# A minibinder against a Pseudomonas syringae S24/S26 peptidase-domain protein

Target, a peptidase S24/S26A/S26B/S26C domain-containing protein from the Pseudomonas syringae group (possibly one domain of it): MANIDGDSMVGAKIFHDSLVVVDRSRKPSSGSIVIAALNNEPLCKILILQGDHVVLKSANPAYPPRHILEGEELSIWGVVRHGVTSFE

Starting binder, 94 residues: RSLDEIVDEIAEFLLRRAPEIRRFKTKRDLRRFLSRELRALIGVEVIVDVRLGPFEDENDDLAALGNPDGVIIVDVRFSSGSEFLFVLPSRPLQ

Backbone model:
Amino acid sequence: MANIDGDSMVGAKIFHDSLVVVDRSRKPSSGSIVIAALNNEPLCKILILQGDHVVLKSANPAYPPRHILEGEELSIWGVVRHGVTSFE
Amino acid sequence: RSLDEIVDEIAEFLLRRAPEIRRFKTKRDLRRFLSRELRALIGVEVIVDVRLGPFEDENDDLAALGNPDGVIIVDVRFSSGSEFLFVLPSRPLQ
């Protein structure tokens, strides 16, 4: 049974499957996995920064990217260091 | 022992003790428990706080931890100023 990449499990499953470590002292950059609120709704996504444009991507390519529109509230809580799913 | 190693130890402790952590009746009792246990585990002083859900008002009622979409957030701040959140689902997936 092939293991799925731990980062691929961060998206929609972060709040149900595993413990996630968030570094609040690290400045997010393009490509960072972040814990954030979009319009007061919690999420864990890959942050993509393209100039002044912000896009949130799922690690699951089946989900479309979310383009953040002018006037929307995005509050980044911190950068995900990694997810912990089991002891071995 | 590096900060990364300490953070990994905290994460493994929280995951290992998650069933017990989920049973606490109040944030205050859980915070007290975690403050004691984490200090003993890692041997350094930390400030520990407990929050429910990433985006709610201050809510001291752990009854919300039974919400299947809820999370327990353990906020650990080191004397260096480094701060980490350990986000634990309030219920394990079956």

The site centred on a target strand running from Leu19 to Asp23, with Arg81 and Val84 to one side and Pro42 and Trp77 to the other. Binder strand 3 paired with it through backbone hydrogen bonds, while binder helix 1 lay against target Arg81 and Leu19. All structures here were modelled, and every binding outcome is a prediction from the modelled interface, not a measurement.

## Strand 3 and the tail

Trial 1 made p.Leu14Val/p.Phe84Tyr. Binder Leu14 had grazed target Leu19, and binder Phe84 had rested on target Asp23. Predicted binding was about the same, so the starting design stayed. Val14 still grazed the target, and Tyr84 added a hydrogen bond to target Asp23, perhaps worth little because both partners had to give up water.

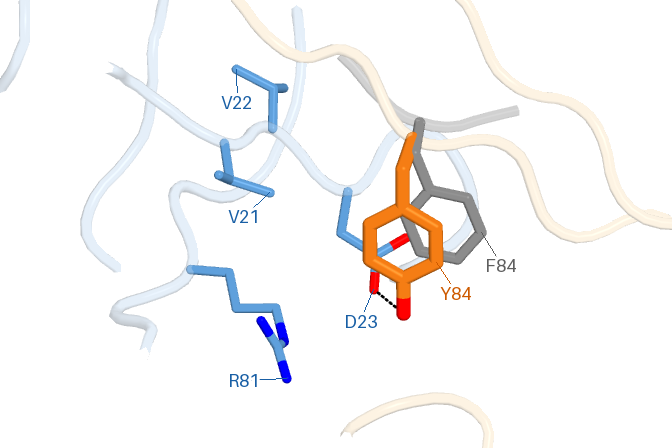
The binder's p.Phe84Tyr beside target Asp23 and Arg81, with the old side chain gray, the new one orange and target residues blue. In every panel, a dashed line is a polar contact in that particular model; the discussion ignores those that don't recur across predictions.

In trial 2, p.Ser82Ala/p.Leu93Phe changed a serine that brushed target Ser25 and a tail leucine that lay on target His16 and Asp17. The pair left predicted binding essentially unchanged and was dropped. In a shifted pose, binder Arg51 reached target Trp77, but the new Phe93 found no steady partner.

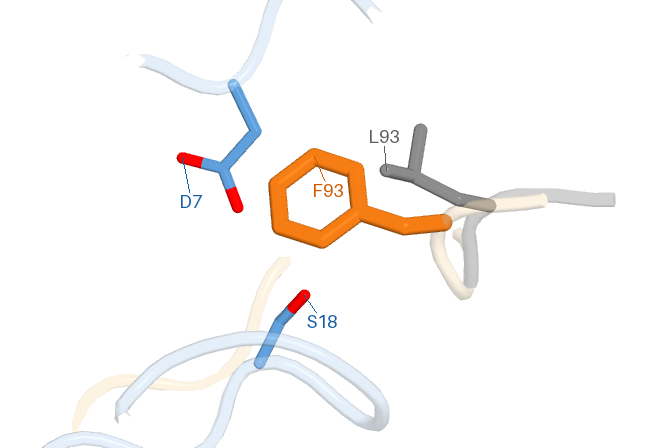
The p.Leu93Phe mutation with target Asp7 and Ser18, the old binder overlaid on the new pose.

Trial 3 combined p.Asp4Lys/p.Leu85Asn/p.Leu88Phe/p.Leu93Phe. Asp4 had formed a salt bridge with target Arg81, Leu85 had paired with target Val22 and leaned on Arg24, Leu88 had touched target Leu19, and Leu93 target His16 and Asp17. Predicted binding was far weaker, and no reliable pose emerged. A lysine facing an arginine and a polar residue replacing Leu85 were both plausible causes, though neither was tested alone.

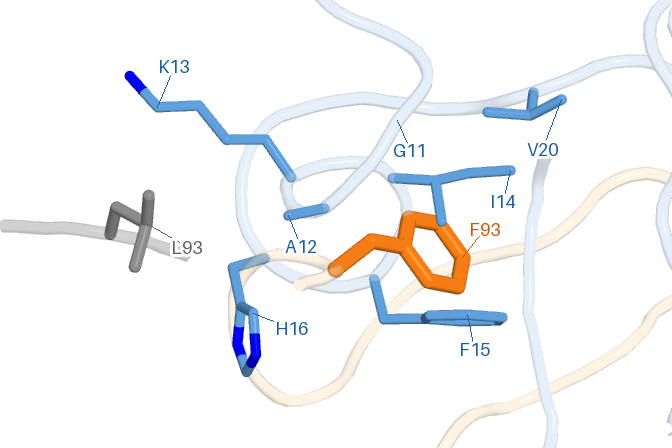
The p.Leu93Phe mutation near target Phe15, His16 and Val20, the variant overlaid on the earlier design's pose.

Trial 4 made only p.Phe84Arg, replacing the ring that lay on target Asp23. This was predicted to impair binding, and the starting design remained. The model could not place the binder with confidence. Since tyrosine had been tolerated, the position probably suited an aromatic ring, and nearby target Arg81 may have repelled another positive charge.

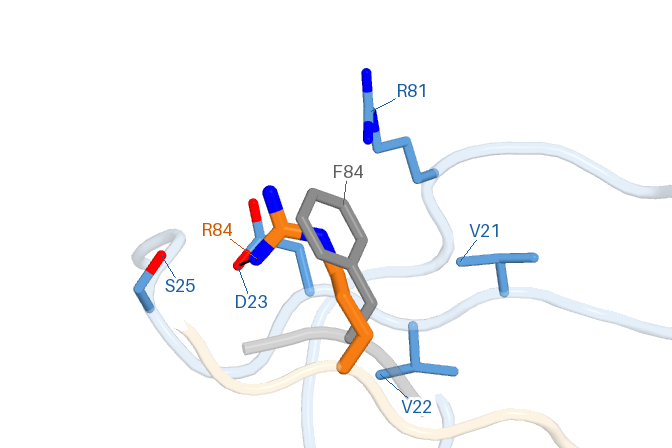
The p.Phe84Arg mutation with target Val21, Asp23 and Arg81.

## Helix 1 and the paired strands

Trial 5 introduced p.Leu15Arg/p.Val87Leu/p.Leu93Phe/p.Gln94Asn. Leu15 had touched target Leu19 and Val84 to Ser86, and Val87 had paired with target Val20 while touching Phe15. Leu93 had lain on target His16 and Asp17, and Gln94 had been free. Predicted binding was stronger, making this the best design so far. The pose shifted, with Arg15 against target Asp17 and Leu19, Phe93 on target Phe15, and Asn94 still free. Leu87 kept its backbone pairing and reached target Val22 and Ile35. The longer side chain may have filled that hydrophobic patch better, but no single mutation could be credited.

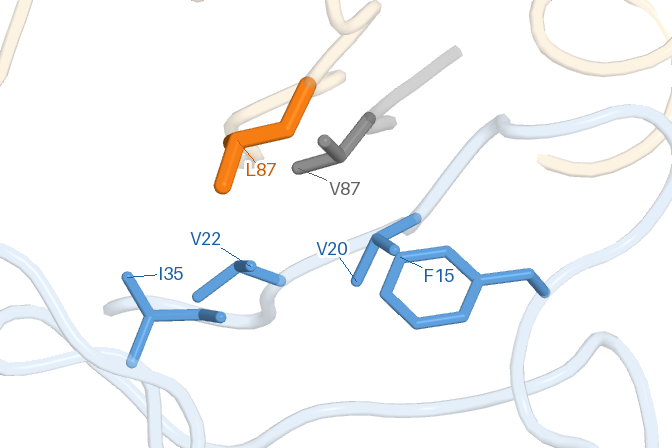
The p.Val87Leu mutation among target Phe15, Val20, Val22 and Ile35.

With p.Asp4Trp/p.Leu85Val, trial 6 altered the aspartate bonded to target Arg81 and the leucine now touching target Arg24 and Trp77. Predicted binding fell sharply, and the pair was discarded. Val85 kept the leucine's contacts, whereas Trp4 merely rested on target Arg81, without the salt bridge or hydrogen bond. The binder moved, and its Val7, Phe55 and Ile73 lost their contacts. Losing the acid seemed the likelier cause.

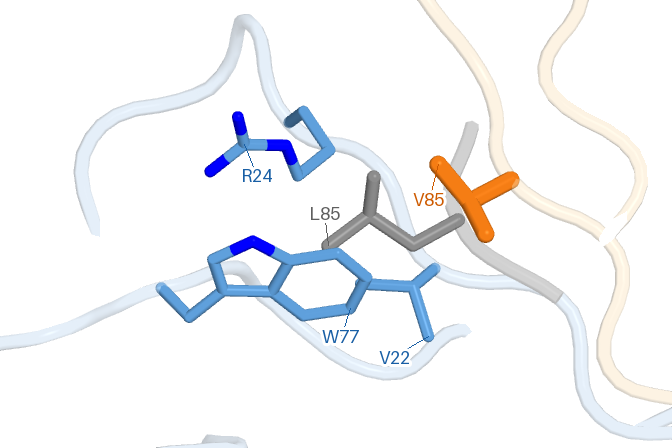
The p.Leu85Val mutation with target Val22, Arg24 and Trp77.

Trial 7 was p.Arg15Gln/p.Phe55Ala/p.Phe93Leu/p.Asn94Gln. Arg15 had contacted target Asp17 and Leu19, Phe55 target Pro42, and Phe93 target Phe15, while Asn94 had no steady contact. Predicted binding hardly moved, so the trial 5 design stayed. In a shifted pose, Gln15 touched target Leu19 and Leu93 touched target His16, leaving Ala55 and Gln94 free. Binder Leu65 took over target Ile35 from binder Leu87, which may have helped offset the losses.

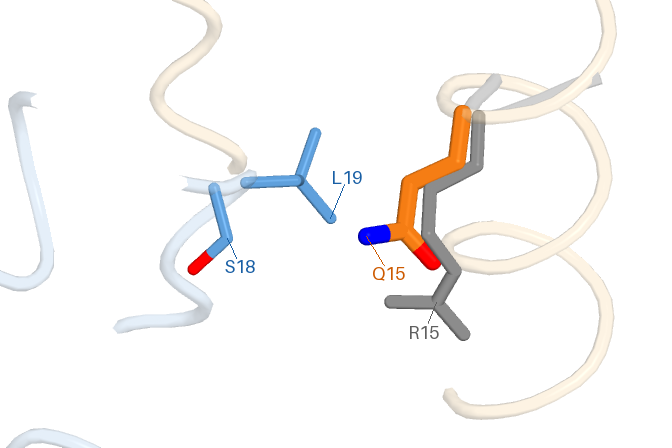
The p.Arg15Gln mutation by target Ser18 and Leu19, the old binder overlaid on the new pose.

Trial 8 brought p.Arg22Met/p.Phe55Asp/p.Leu85Arg/p.Leu87Ile. Arg22 had been free, Phe55 had touched target Pro42, Leu85 target Arg24 and Trp77, and Leu87 target Val22 and Ile35. The set was predicted to impair binding greatly and was not kept. Met22 reached target Phe15, Asp55 grazed target Asn40, and Ile87 stayed on target Ile35. Arg85 hydrogen-bonded to the backbone of target Trp77 but sat close to target Arg24. That repulsion may have driven the shift in pose, in which binder Glu83 lost its bond to target Ser25.

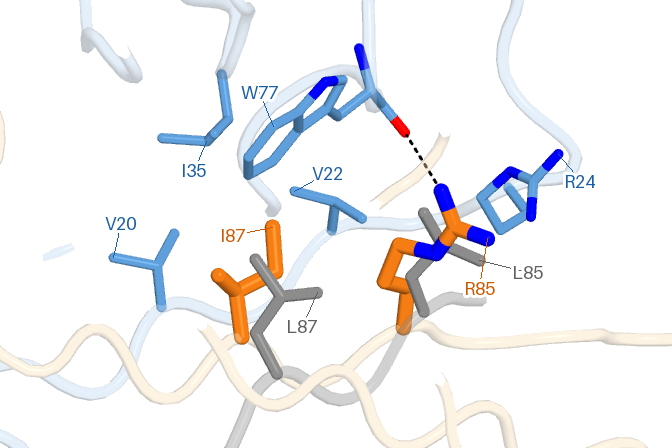
The p.Leu85Arg/p.Leu87Ile mutations with target Val22, Arg24, Ile35 and Trp77.

In trial 9, p.Asp8Leu replaced an aspartate that formed a salt bridge with target Arg81. Predicted binding held level, and the mutation was left behind. Leu8 settled on target Val84, possibly compensating for the lost bridge and for contacts lost at binder Asp4, Val7 and Leu87.

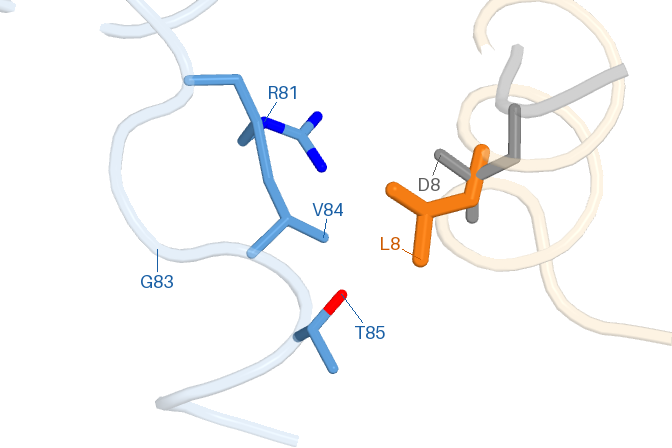
The p.Asp8Leu mutation near target Arg81 and Val84.

## Around target Leu19 and Pro42

Trial 10 made p.Glu45Ser/p.Leu88Tyr. Glu45 had no steady contact, and Leu88 had rested on target Leu19. The pair was predicted to improve binding and was carried forward. Ser45 remained free and Tyr88 still lay on target Leu19, but binder Phe93 gained target Ile35, Pro42 and Leu43. The benefit may therefore have been indirect, through better seating of the tail, and could not be assigned to either mutation.

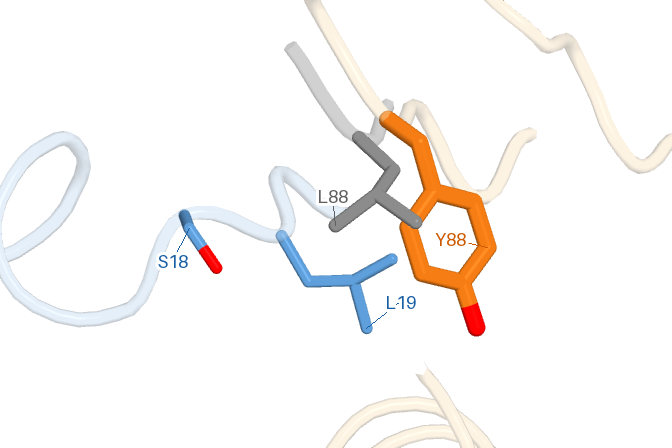
The p.Leu88Tyr mutation beside target Ser18 and Leu19.

Trial 11 tested p.Phe55Thr/p.Phe93Leu. By then Phe55 only brushed target Asn40, while Phe93 sat among target Val20, Ile35, Pro42, Leu43 and Cys44. Predicted binding was weaker, so the trial 10 design stood. Thr55 touched target Asn40, but Leu93 lost its hold, and binder Asn94 lost its backbone pairing with target Cys44. Leucine had been tolerated in trial 7, so the ring probably mattered only once the tail occupied this pocket.

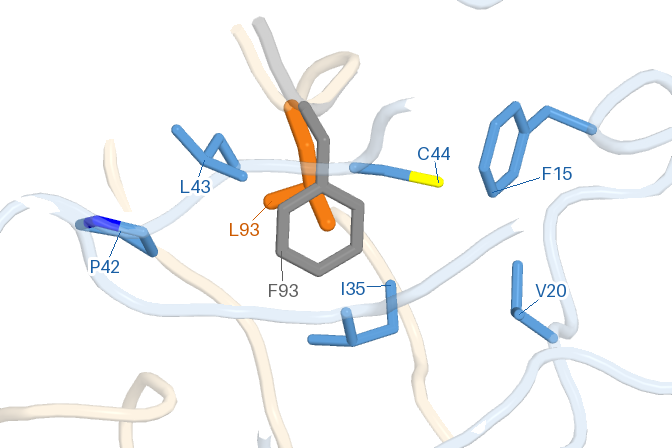
The p.Phe93Leu mutation with target Val20, Ile35, Pro42, Leu43 and Cys44.

Trial 12 made p.Arg15Asn alone. Arg15 had formed a salt bridge with target Asp17 and touched Leu19. Stronger binding was predicted, and this became the best design so far. Asn15 only skimmed target Leu19, Thr85 and Glu88, yet binder Asp69 and Val71 gained target Pro42, and Val71 also reached target Trp77. The shorter side chain may have let the binder settle, although its own contacts did not explain the gain.

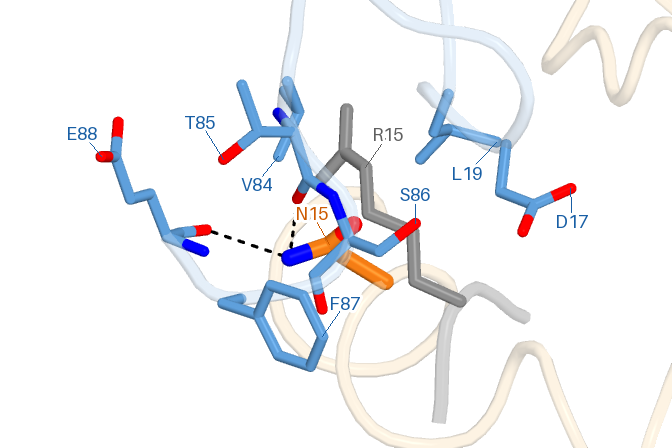
The p.Arg15Asn mutation among target Asp17, Leu19, Thr85 and Glu88.

## The flanks of the paired strands

Trial 13 combined p.Ala11Lys/p.Pro54Gly/p.Glu83Tyr/p.Phe93Val. Ala11 had grazed target Leu19, Val21 and Val84, and Pro54 had rested on target Asn40, Pro42 and Trp77. Glu83 had formed a salt bridge with target Arg24, and Phe93 had filled the pocket by target Ile35. Predicted binding was much weaker, and nothing was kept. Lys11 lay on target Leu19 and Val21, and Tyr83 swapped the salt bridge for a hydrogen bond. Gly54 lost contact, Val93 left the pocket, and the shifted binder lost its Asp69 and Val71 contacts. Several of these losses probably added up.

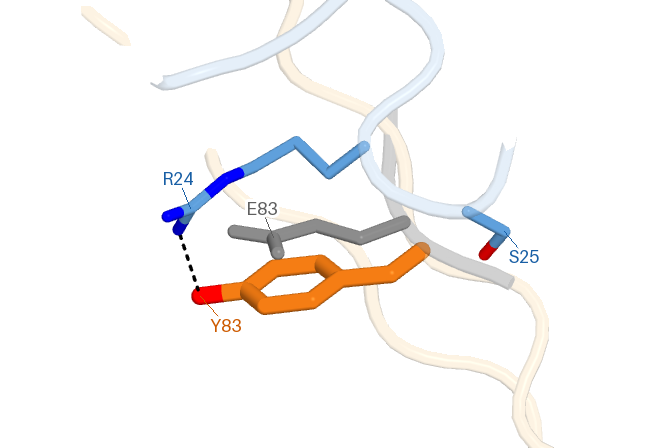
The p.Glu83Tyr mutation with target Arg24 and Ser25, the old binder overlaid on the new pose.

In trial 14, p.Asp8Glu lengthened the acid that bridged to target Arg81. It was predicted to impair binding and was discarded. Glu8 made no steady contact, binder Asp4 and Val7 lost contacts with target Arg81, and binder Val71 left target Trp77. Glutamate apparently fitted the bridge poorly and, unlike the earlier leucine, offered no packing in exchange.

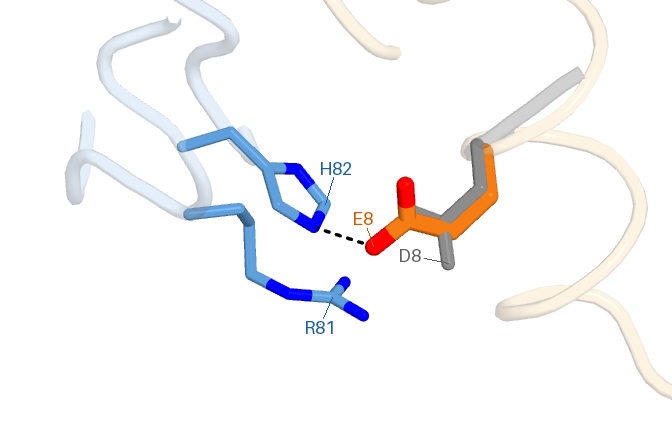
The p.Asp8Glu mutation near target Arg81 and His82.

Trial 15, p.Arg22Lys/p.Arg91Lys, exchanged two arginines without steady target contacts. Predicted binding declined, leaving the trial 12 design in place. Lys22 stayed free and Lys91 brushed target His16. Elsewhere, binder Pro54 left target Asn40, and binder Asp69 and Val71 left target Pro42, for reasons the local contacts did not reveal.

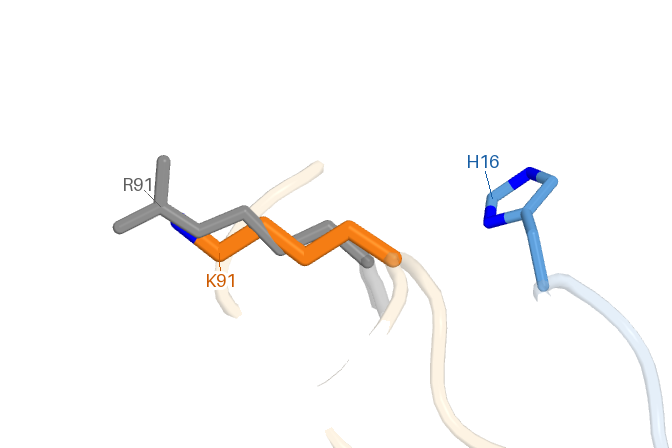
The p.Arg91Lys mutation beside target His16.

Trial 16 made p.Asn15Thr/p.Glu83Ile. Asn15 had skimmed target Leu19, Thr85 and Glu88, while Glu83 had bonded to target Arg24 and Ser25. Predicted binding was far weaker, with no dependable pose, and the pair was dropped. Losing the salt bridge was a likely contributor, as in trial 13, but the threonine could not be ruled out.

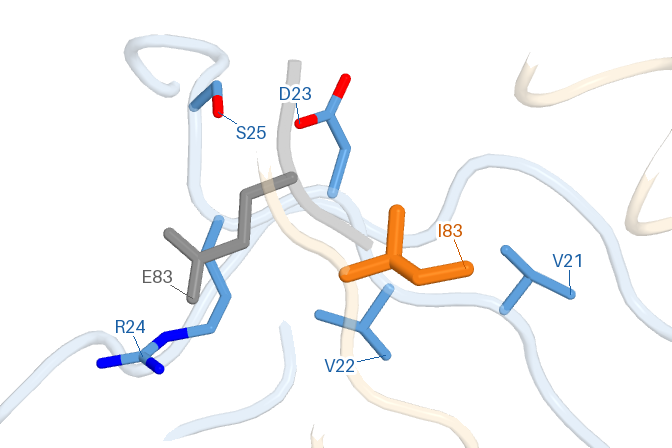
The p.Glu83Ile mutation with target Asp23, Arg24 and Ser25.

## The whole interface

The best design overall came from trial 12 and carried p.Leu15Asn/p.Glu45Ser/p.Val87Leu/p.Leu88Tyr/p.Leu93Phe/p.Gln94Asn. Its interface was modelled with confidence, and its predicted binding was far stronger than at the start.

Final binder: RSLDEIVDEIAEFLNRRAPEIRRFKTKRDLRRFLSRELRALIGVSVIVDVRLGPFEDENDDLAALGNPDGVIIVDVRFSSGSEFLFLYPSRPFN

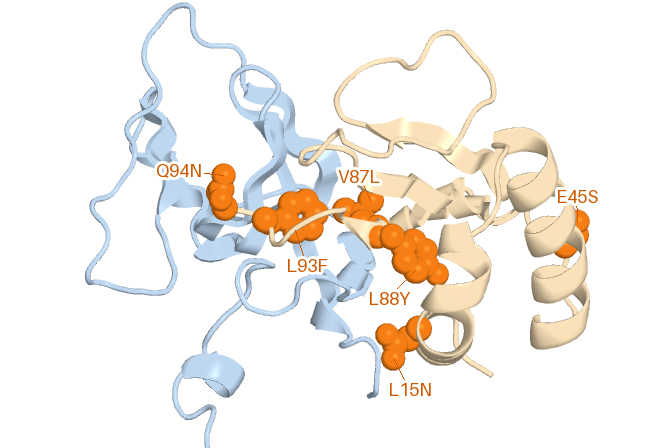
The final complex, with the target pale blue, the binder pale orange and side chains that differ from the start as orange spheres.

The predictions favored a strand pairing binder positions 83, 85 and 87 with target Arg24, Val22 and Val20. Along it, they favored an aromatic ring at 84, leucines at 85 and 87, and Phe86 and Tyr88 over target Leu19. Acids flanked the strand pair, with binder Asp4 and Asp8 facing target Arg81 and binder Glu83 facing target Arg24, although leucine was tolerated at 8.

The favored design also placed Phe93 in the hydrophobic pocket by target Ile35, paired Asn94 with target Cys44, and covered target Pro42 and Trp77 with Pro54 and Val71. Asparagine was preferred to arginine at binder position 15. Some of this rested on combined mutations, but the predictions argued against positive charge at binder positions 4, 84 and 85, glutamate at 8, removing the acid at 4 or 83, and shrinking Phe93 once it was seated.